Antibody recognition of a response regulator transcription factor from Pseudomonadota

The site posed a problem of mixed chemistry. Arginines, an aspartate, small hydroxyl groups and hydrophobic side chains lay together across helices and loops, so an antibody Fv had to cover nonpolar surface while repaying the polar groups it took out of water.

The target sequence, possibly a single domain of the protein, was: MQGDTGPAETGAHEEAPSLLSPREKEVLALITKGFTTVEVARMLDLSHFTVRTFVRRIYSKLEVTSKAEAIYEARTLGLLNS

The starting Fv was: VH: EVQLQQSGPELVQPGASVKISCKTSGYDFDDYRVHWVKQSHGKSLEWIGGIDVLNDEISYKQSFKDKATLTVDKSSSTAYMELNSLTSEDSAVYYCATNKFKYWGQGTLVTVSA VL: DILLTQSPAILSVSPGERVSFSCRASQSVSIFLHWFQQRINGSPRLLIEYASNLASGIPSRFSGSGSGTDFTLTINSVESEDIADYYCQQSFNIPTTFGSGTKLEIK

Predicted structure:
Amino acid sequence: MQGDTGPAETGAHEEAPSLLSPREKEVLALITKGFTTVEVARMLDLSHFTVRTFVRRIYSKLEVTSKAEAIYEARTLGLLNS
Amino acid sequence: EVQLQQSGPELVQPGASVKISCKTSGYDFDDYRVHWVKQSHGKSLEWIGGIDVLNDEISYKQSFKDKATLTVDKSSSTAYMELNSLTSEDSAVYYCATNKFKYWGQGTLVTVSA
Amino acid sequence: DILLTQSPAILSVSPGERVSFSCRASQSVSIFLHWFQQRINGSPRLLIEYASNLASGIPSRFSGSGSGTDFTLTINSVESEDIADYYCQQSFNIPTTFGSGTKLEIK
């Protein structure tokens, strides 16, 4: 009954902000391309330690424990550029 | 929109200290390193140091490690640089910058009177 | 520390001319070389990142090329608002360093 809102377009009404921040998406994208955390640090102008902290936050937000899981979950959620 | 607003110009005596602020807005303060850069009158740009806001991790150019102290206040999204034991050689414009130097503050002129 | 040597120190050209700025690194910086414009009394403005990538909002008359130790910034048709100092910067190693600069003058 209350679900019939058919005409509303969803593109301009994205619900909550993305699960990952813009920086977190940037880190994830580089990691999924196979860059090491040291390489990511150089590319994004961060310390190696800070990149590792970002990776931990990303995994926590995606509720995963490995890179393979993170890639799969991110693709499922539309967080990676295909 | 991303903005970096620096504190106003300083006229100080030799031996004094000055603390420059860089208030940020329009982005997540944790996301990017904040850099500080010195530009003496008519000279090129010289990197002083940077702070990874997420971890409070600081790196300094060696020549500035005893001159500058970098801090942040996450509650106000503000980065600070304190310069100590000022001499006439410290007279310069000082910039903050973030996101790989994509965004810059307007600069803070520090003049150390003889 | 990686030294960035820019040449020439001053370029003086007429409006509409093509101009090129040179930056040479004392050791390879791969593609981690970036270009900035600084107008009088202004803050530096990012033009090119990673040797050849045009930054957001920068006119297409600006382009960059090079890798390793030799880099070039090009303005394919100089306009009067391009009067400024131009700096290269490397982000390959800490400390990050800036070049000595090239002043562009318009006749």

Every structure and binding outcome here was predicted by computation, and none was measured. Numbering is sequential along each chain. Binder residues are marked VH or VL, and unmarked residues belong to the target. Each trial was made from the best design so far, called the parent sequence.

Trial 1 combined VH D31→E, VH Y32→W, VH R33→D and VH D52→E. The original residues had touched, in order, S21 and R23; R23; D45 and L46; and L46, S47 and T50. In this variant, the predicted interaction with the target was greatly weakened. No reliable pose emerged. Turning the salt-bridge partner of D45 into an acid plausibly caused repulsion, but the other replacements could have contributed.

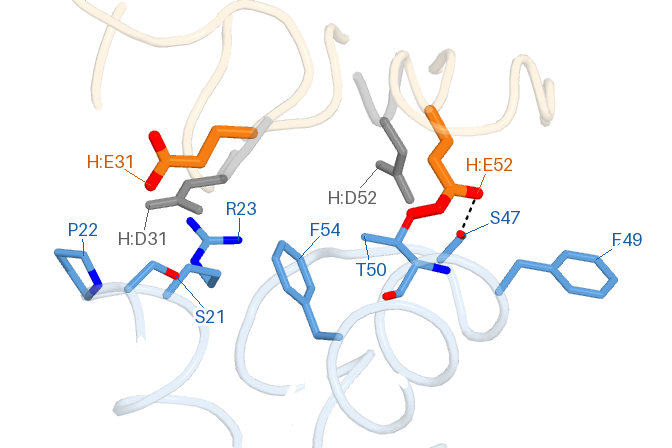
VH D52→E and VH D31→E near S21, R23, S47 and T50, with old side chains gray, new ones orange and target residues blue. Only one of the repeated predictions is pictured each time, with dashes for its possible hydrogen bonds; the discussion ignores those that don't recur across predictions.

Trial 2 made VH E57→V, where the glutamate had hydrogen-bonded to S47 and lain against F49. With valine installed, the binder was predicted to be superior, and it became the parent sequence. The valine only grazed S47, F49 and T50, and VH D31 lost its hydrogen bond to S21, so the contacts did not explain the gain. Possibly the glutamate had cost more to dehydrate beside an aromatic ring than its hydrogen bond returned.

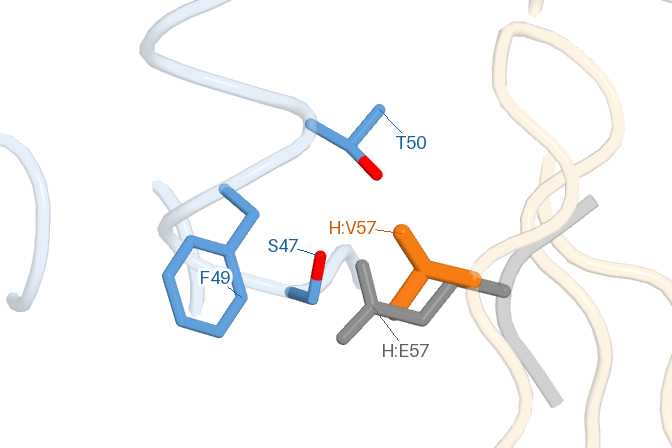
VH E57→V beside S47, F49 and T50.

Trial 3 combined VH D28→E, VL F92→W and VL T96→R. Only the phenylalanine had engaged the target steadily, resting on R42 and hydrogen-bonding to it through its backbone. Carrying these replacements, the binder was expected to attach more firmly, and all were kept. VL W92 preserved the R42 contacts, VH E28 found no steady partner, and VL R96 formed a salt bridge with D45. Added positive charge at that aspartate was the likeliest benefit, though it was not tested alone here.

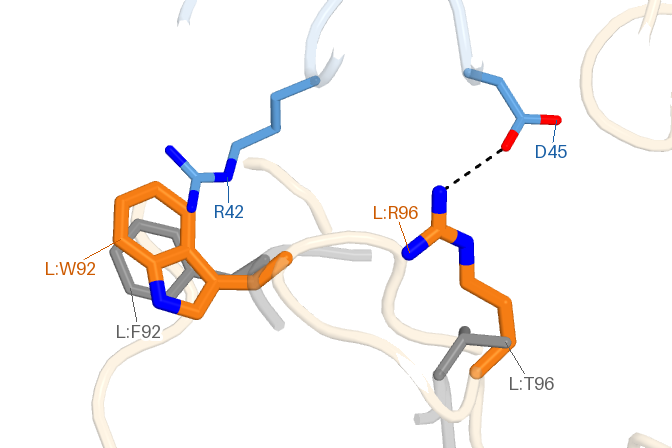
VL F92→W and VL T96→R with R42 and D45.

Trial 4 introduced VH N55→D, VH K100→H, VL N53→S and VL S91→Q. The first position had hydrogen-bonded to T50 and T53, the second had lain against L44 and D45, the third had no steady contact, and the fourth had brushed R42. The modelled interface was likely better than the parent's, and the whole set was carried forward. VH D55 kept the threonine hydrogen bonds and packed against both residues. VH H100 met D45 through packing and a backbone hydrogen bond, while VL Q91 reached the backbone of R42 and M43 and rested on D45. A closer polar fit probably helped, but credit could not be divided.

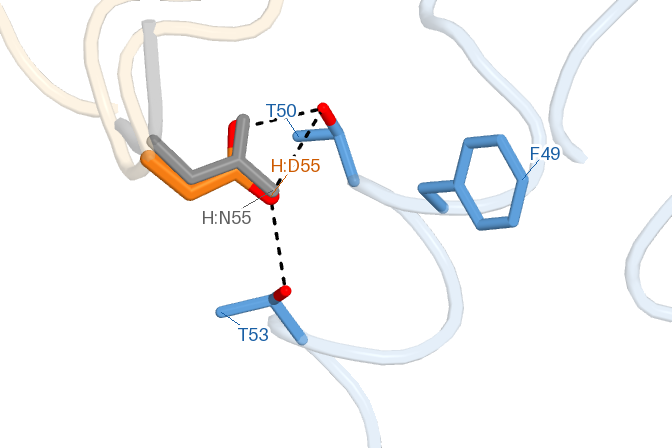
VH N55→D beside F49, T50 and T53.

Trial 5 made VH R33→I, removing an arginine that had packed against D45 and L46 and formed a salt bridge with D45. Given this replacement, the variant was expected to fall far short of the parent sequence. Isoleucine still touched both residues but could not pair with the charge, and VH D31 lost hydrogen bonds to S21 and the R23 backbone. Covering the aspartate with hydrocarbon was apparently no substitute for complementing it.

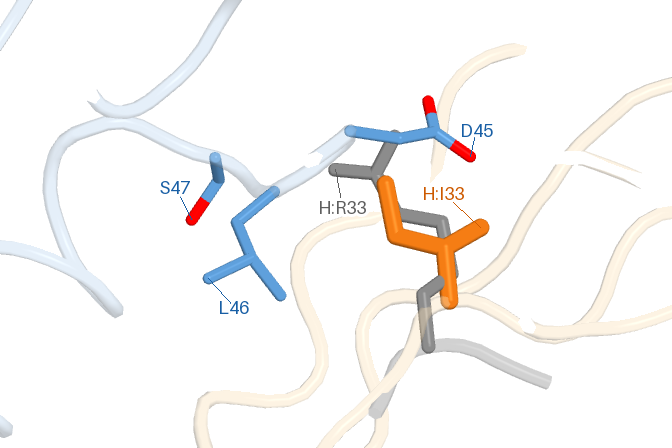
VH R33→I beside D45, L46 and S47.

Trial 6 combined VH Y32→F, VL F32→Y and VL W92→P. The old rings had lain against R23, against R42 and M43, and against R42, respectively. Modelled with the target, the variant seemed a much weaker binder. It had no dependable pose to inspect. Proline removed a broad ring and constrained a backbone that had hydrogen-bonded to R42, making it a suspect, although the hydroxyl changes could not be cleared.

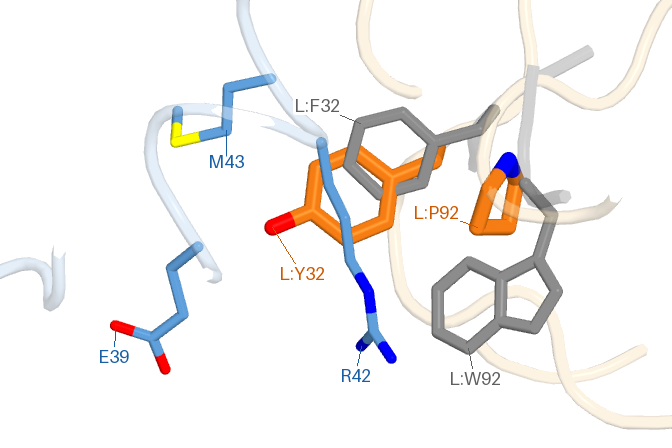
VL F32→Y and VL W92→P near E39, R42 and M43.

Trial 7 introduced VH E28→I, VL Q91→A and VL R96→T. The glutamate had grazed S21 and P22, the glutamine had held the R42 and M43 backbone and touched D45, and the arginine had paired with D45. In this variant, the computed interaction was weakened. VH I28 remained peripheral, VL A91 merely brushed R42, and VL T96 had no steady contact. New packing of VH H35 on D45 apparently did not offset the lost polar bonds.

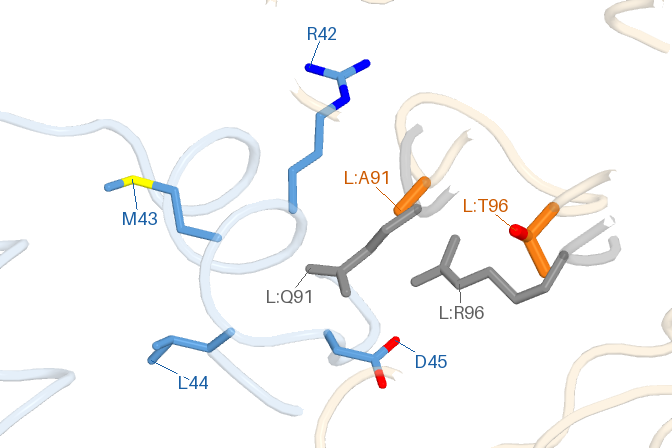
VL Q91→A and VL R96→T with R42, M43, L44 and D45.

Trial 8 combined VH D55→I, VH V57→E, VL Q91→S and VL W92→I. The VH pair had contacted T50, T53 and F49, and the VL pair R42, M43 and D45. With these installed, the binder was predicted to be far inferior. No trustworthy pose was obtained. Giving up hydrogen-bonding side chains in both chains may have been too costly, but no single cause could be identified.

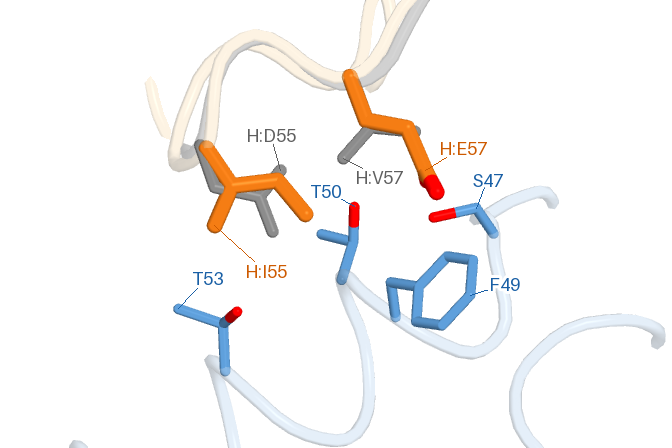
VH D55→I and VH V57→E near S47, F49, T50 and T53, with the variant laid onto the parent's pose.

Trial 9 made VL R96→I alone, at the VL salt bridge to D45. Carrying isoleucine, the binder was expected to attach much less firmly. The new residue found no steady contact, the pose shifted, and VL Q91 lost its hold on the R42 backbone and D45. The arginine therefore seemed to help position its neighbours as well as pair a charge. Threonine here had cost less in trial 7, despite accompanying replacements, so isoleucine may have imposed a penalty of its own.

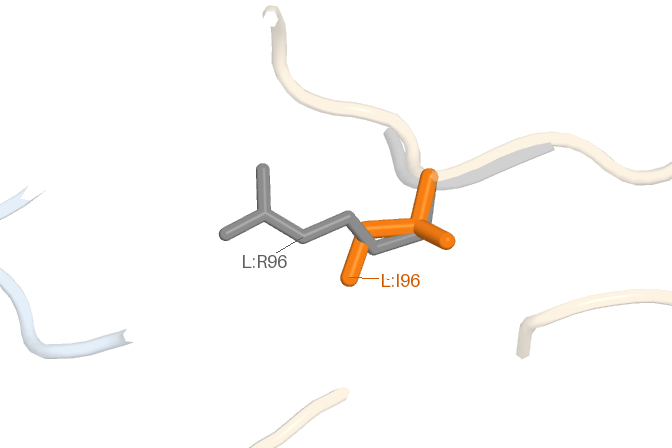
VL R96→I, with the parent laid onto the new pose and no target residue close enough to draw.

Trial 10 introduced VH D31→Y, VH L54→T and VH N99→S. The aspartate had hydrogen-bonded to S21 and R23, the leucine had packed against T50, T53, F54 and R57, and the asparagine had grazed R23. The predicted interface was likely far worse than the parent's. In a shifted pose, VH Y31 spread over S21, R23, E24 and F54, and VH S99 bonded to the D45 backbone, but VH T54 reached only T50 and F54. The added contacts seemingly could not replace the aspartate's hydrogen bonds and the leucine's coverage.

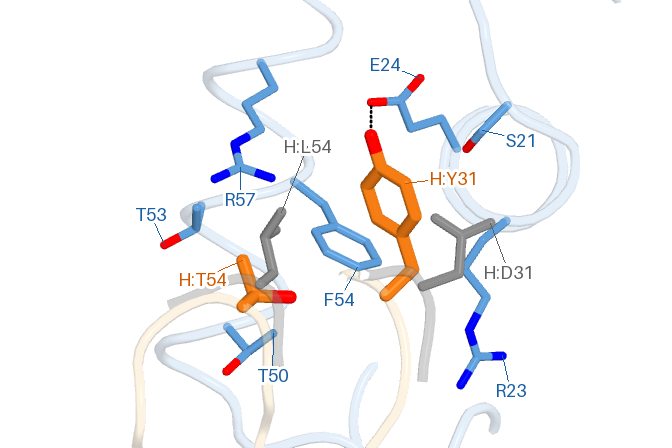
VH D31→Y and VH L54→T with S21, R23, E24, T50, T53, F54 and R57.

Trial 11 combined VH R33→P, VH L54→Q, VH D55→T and VL F32→L. These positions had engaged D45 and L46, the patch from T50 to R57, T50 and T53, and R42 and M43, respectively. Given this set, the variant was expected to bind far less well than the parent sequence. VH Q54 hydrogen-bonded to R57 but left F54, VH T55 lost T53, and VL L32 lost M43. VH P33 touched D45 without a salt bridge, a loss that trial 5 suggested could be damaging enough by itself.

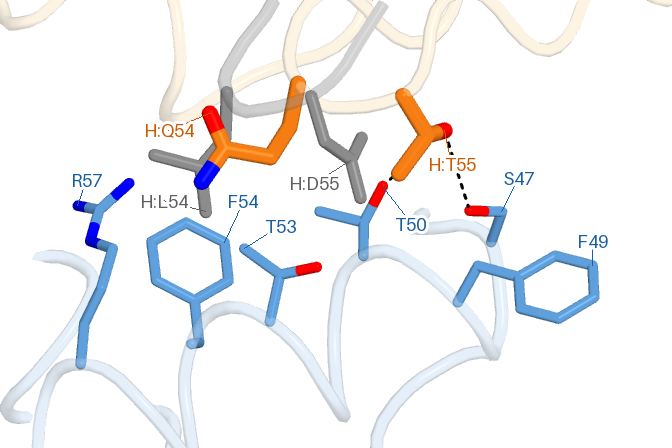
VH D55→T and VH L54→Q near F49, T50, T53, F54 and R57.

Trial 12 made VH Y32→S, VH D55→E and VL N93→Y. The tyrosine had rested on R23, the aspartate had bonded to T50 and T53, and the asparagine had brushed R42. In the modelled complex, the variant appeared a weaker binder. VH S32 only skimmed R23 and L46, and VL Y93 made no steady contact. VH E55 lay against F49 and T53 without the hydrogen bonds, suggesting that side-chain length mattered even when charge was conserved.

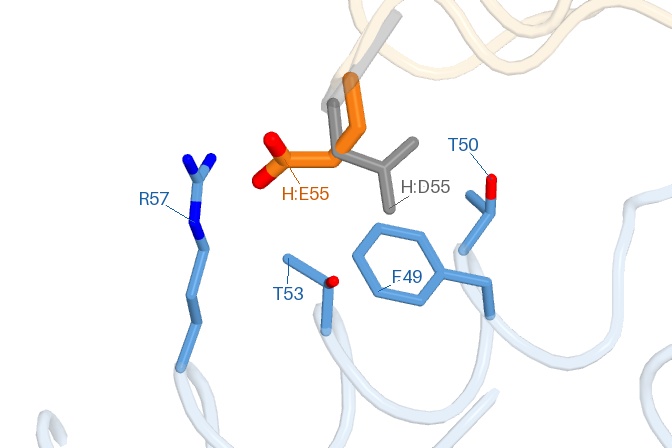
VH D55→E with F49, T50, T53 and R57.

Trial 13 made VH Y27→V, at a position without steady target contact. In this variant, the predicted interaction was roughly preserved, and the parent sequence was retained. Valine also stayed clear of the target, which probably explained the indifference.

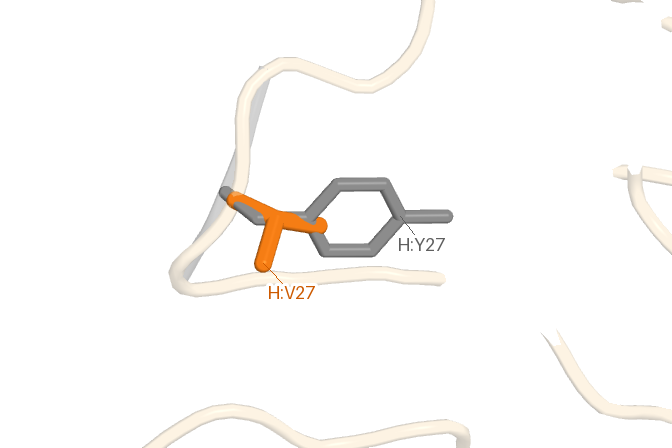
VH Y27→V, with no target residue close enough to draw.

Trial 14 combined VH Y32→V, VH L54→K and VL F32→M. The old residues had covered R23, the patch from T50 to R57, and R42 and M43, respectively. With these installed, the binder was predicted to be markedly inferior. The pose shifted, VH V32 scarcely reached R23, and VL M32 kept only M43. VH K54 brought a positive charge close to R57, so repulsion may have compounded the lost packing.

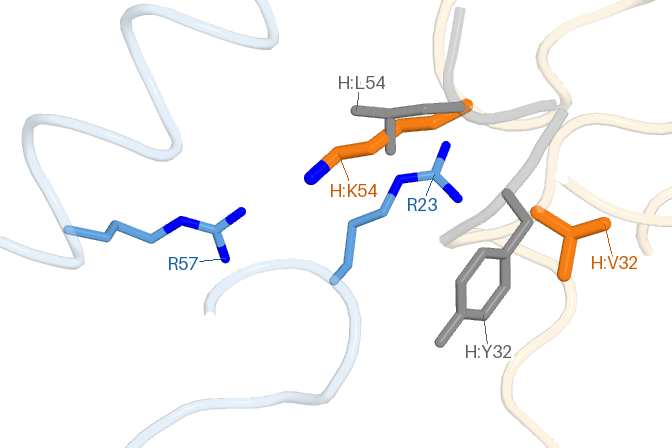
VH L54→K and VH Y32→V with R23 and R57, the parent laid onto the new pose.

Trial 15 introduced VH R33→Q, VL F32→E, VL Q91→D and VL W92→D. The arginine had paired with D45, and the VL residues had surrounded R42, M43 and D45. Carrying this set, the binder was expected to attach far less firmly. No credible pose was found. Although acids might seem suited to R42, these displaced aromatic packing and added negative charge near D45 just as it lost a positive partner, a plausible but unproven explanation.

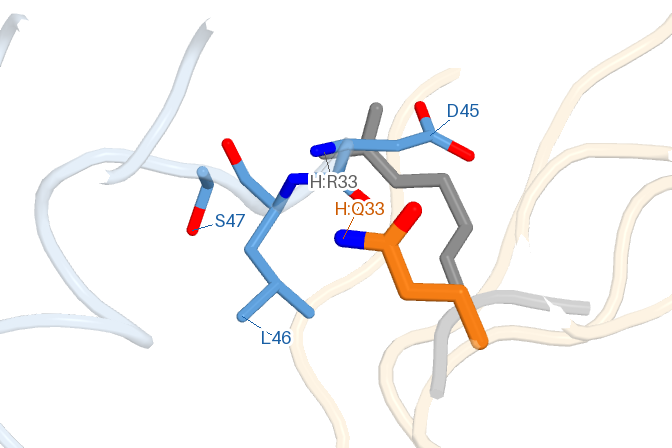
VH R33→Q near D45, L46 and S47, with the variant laid onto the parent's pose.

The best design overall came from trial 4. It carried VH D28→E, N55→D, E57→V and K100→H, together with VL N53→S, S91→Q, F92→W and T96→R. Its modelled interface was confident, and it was predicted to bind far better than the starting Fv.

Its sequence was: VH: EVQLQQSGPELVQPGASVKISCKTSGYEFDDYRVHWVKQSHGKSLEWIGGIDVLDDVISYKQSFKDKATLTVDKSSSTAYMELNSLTSEDSAVYYCATNHFKYWGQGTLVTVSA VL: DILLTQSPAILSVSPGERVSFSCRASQSVSIFLHWFQQRINGSPRLLIEYASSLASGIPSRFSGSGSGTDFTLTINSVESEDIADYYCQQQWNIPRTFGSGTKLEIK

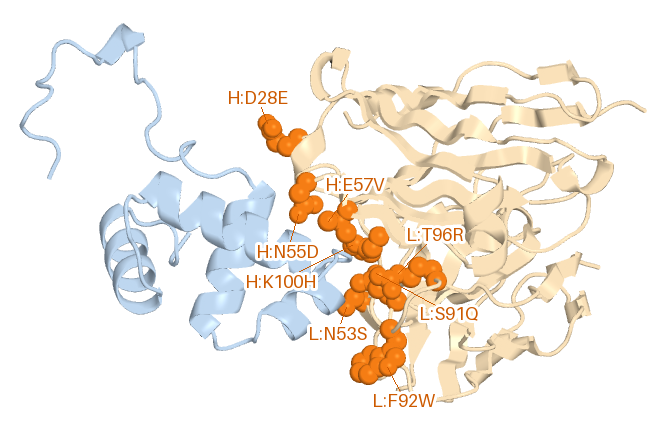
The whole final complex, with the target pale blue, the binder pale orange and side chains that differ from the start shown as orange spheres.

The predictions favored, above all, a binder that surrounded D45 with complementary groups. Arginines at VH 33 and VL 96 supplied the charge, and replacing either alone with isoleucine was very costly. VH H35, VH H100 and VL Q91 completed this polar setting, with VL Q91 and VL Y50 also bonding to the adjacent target backbone. At VH 57, beside F49, valine was favored over glutamate.

On less direct evidence, from grouped replacements and retained contacts, the predictions favored short acids at VH 31, VH 52 and VH 55 for the target's serines and threonines, leucine at VH 54 for the patch around F54, and aromatic rings at VH 32, VL 32 and VL 92 against R23, R42 and M43. They argued against removing positive charge or adding acids around D45, placing lysine near R57, lengthening the hydrogen-bonding aspartates, and giving up those aromatic rings.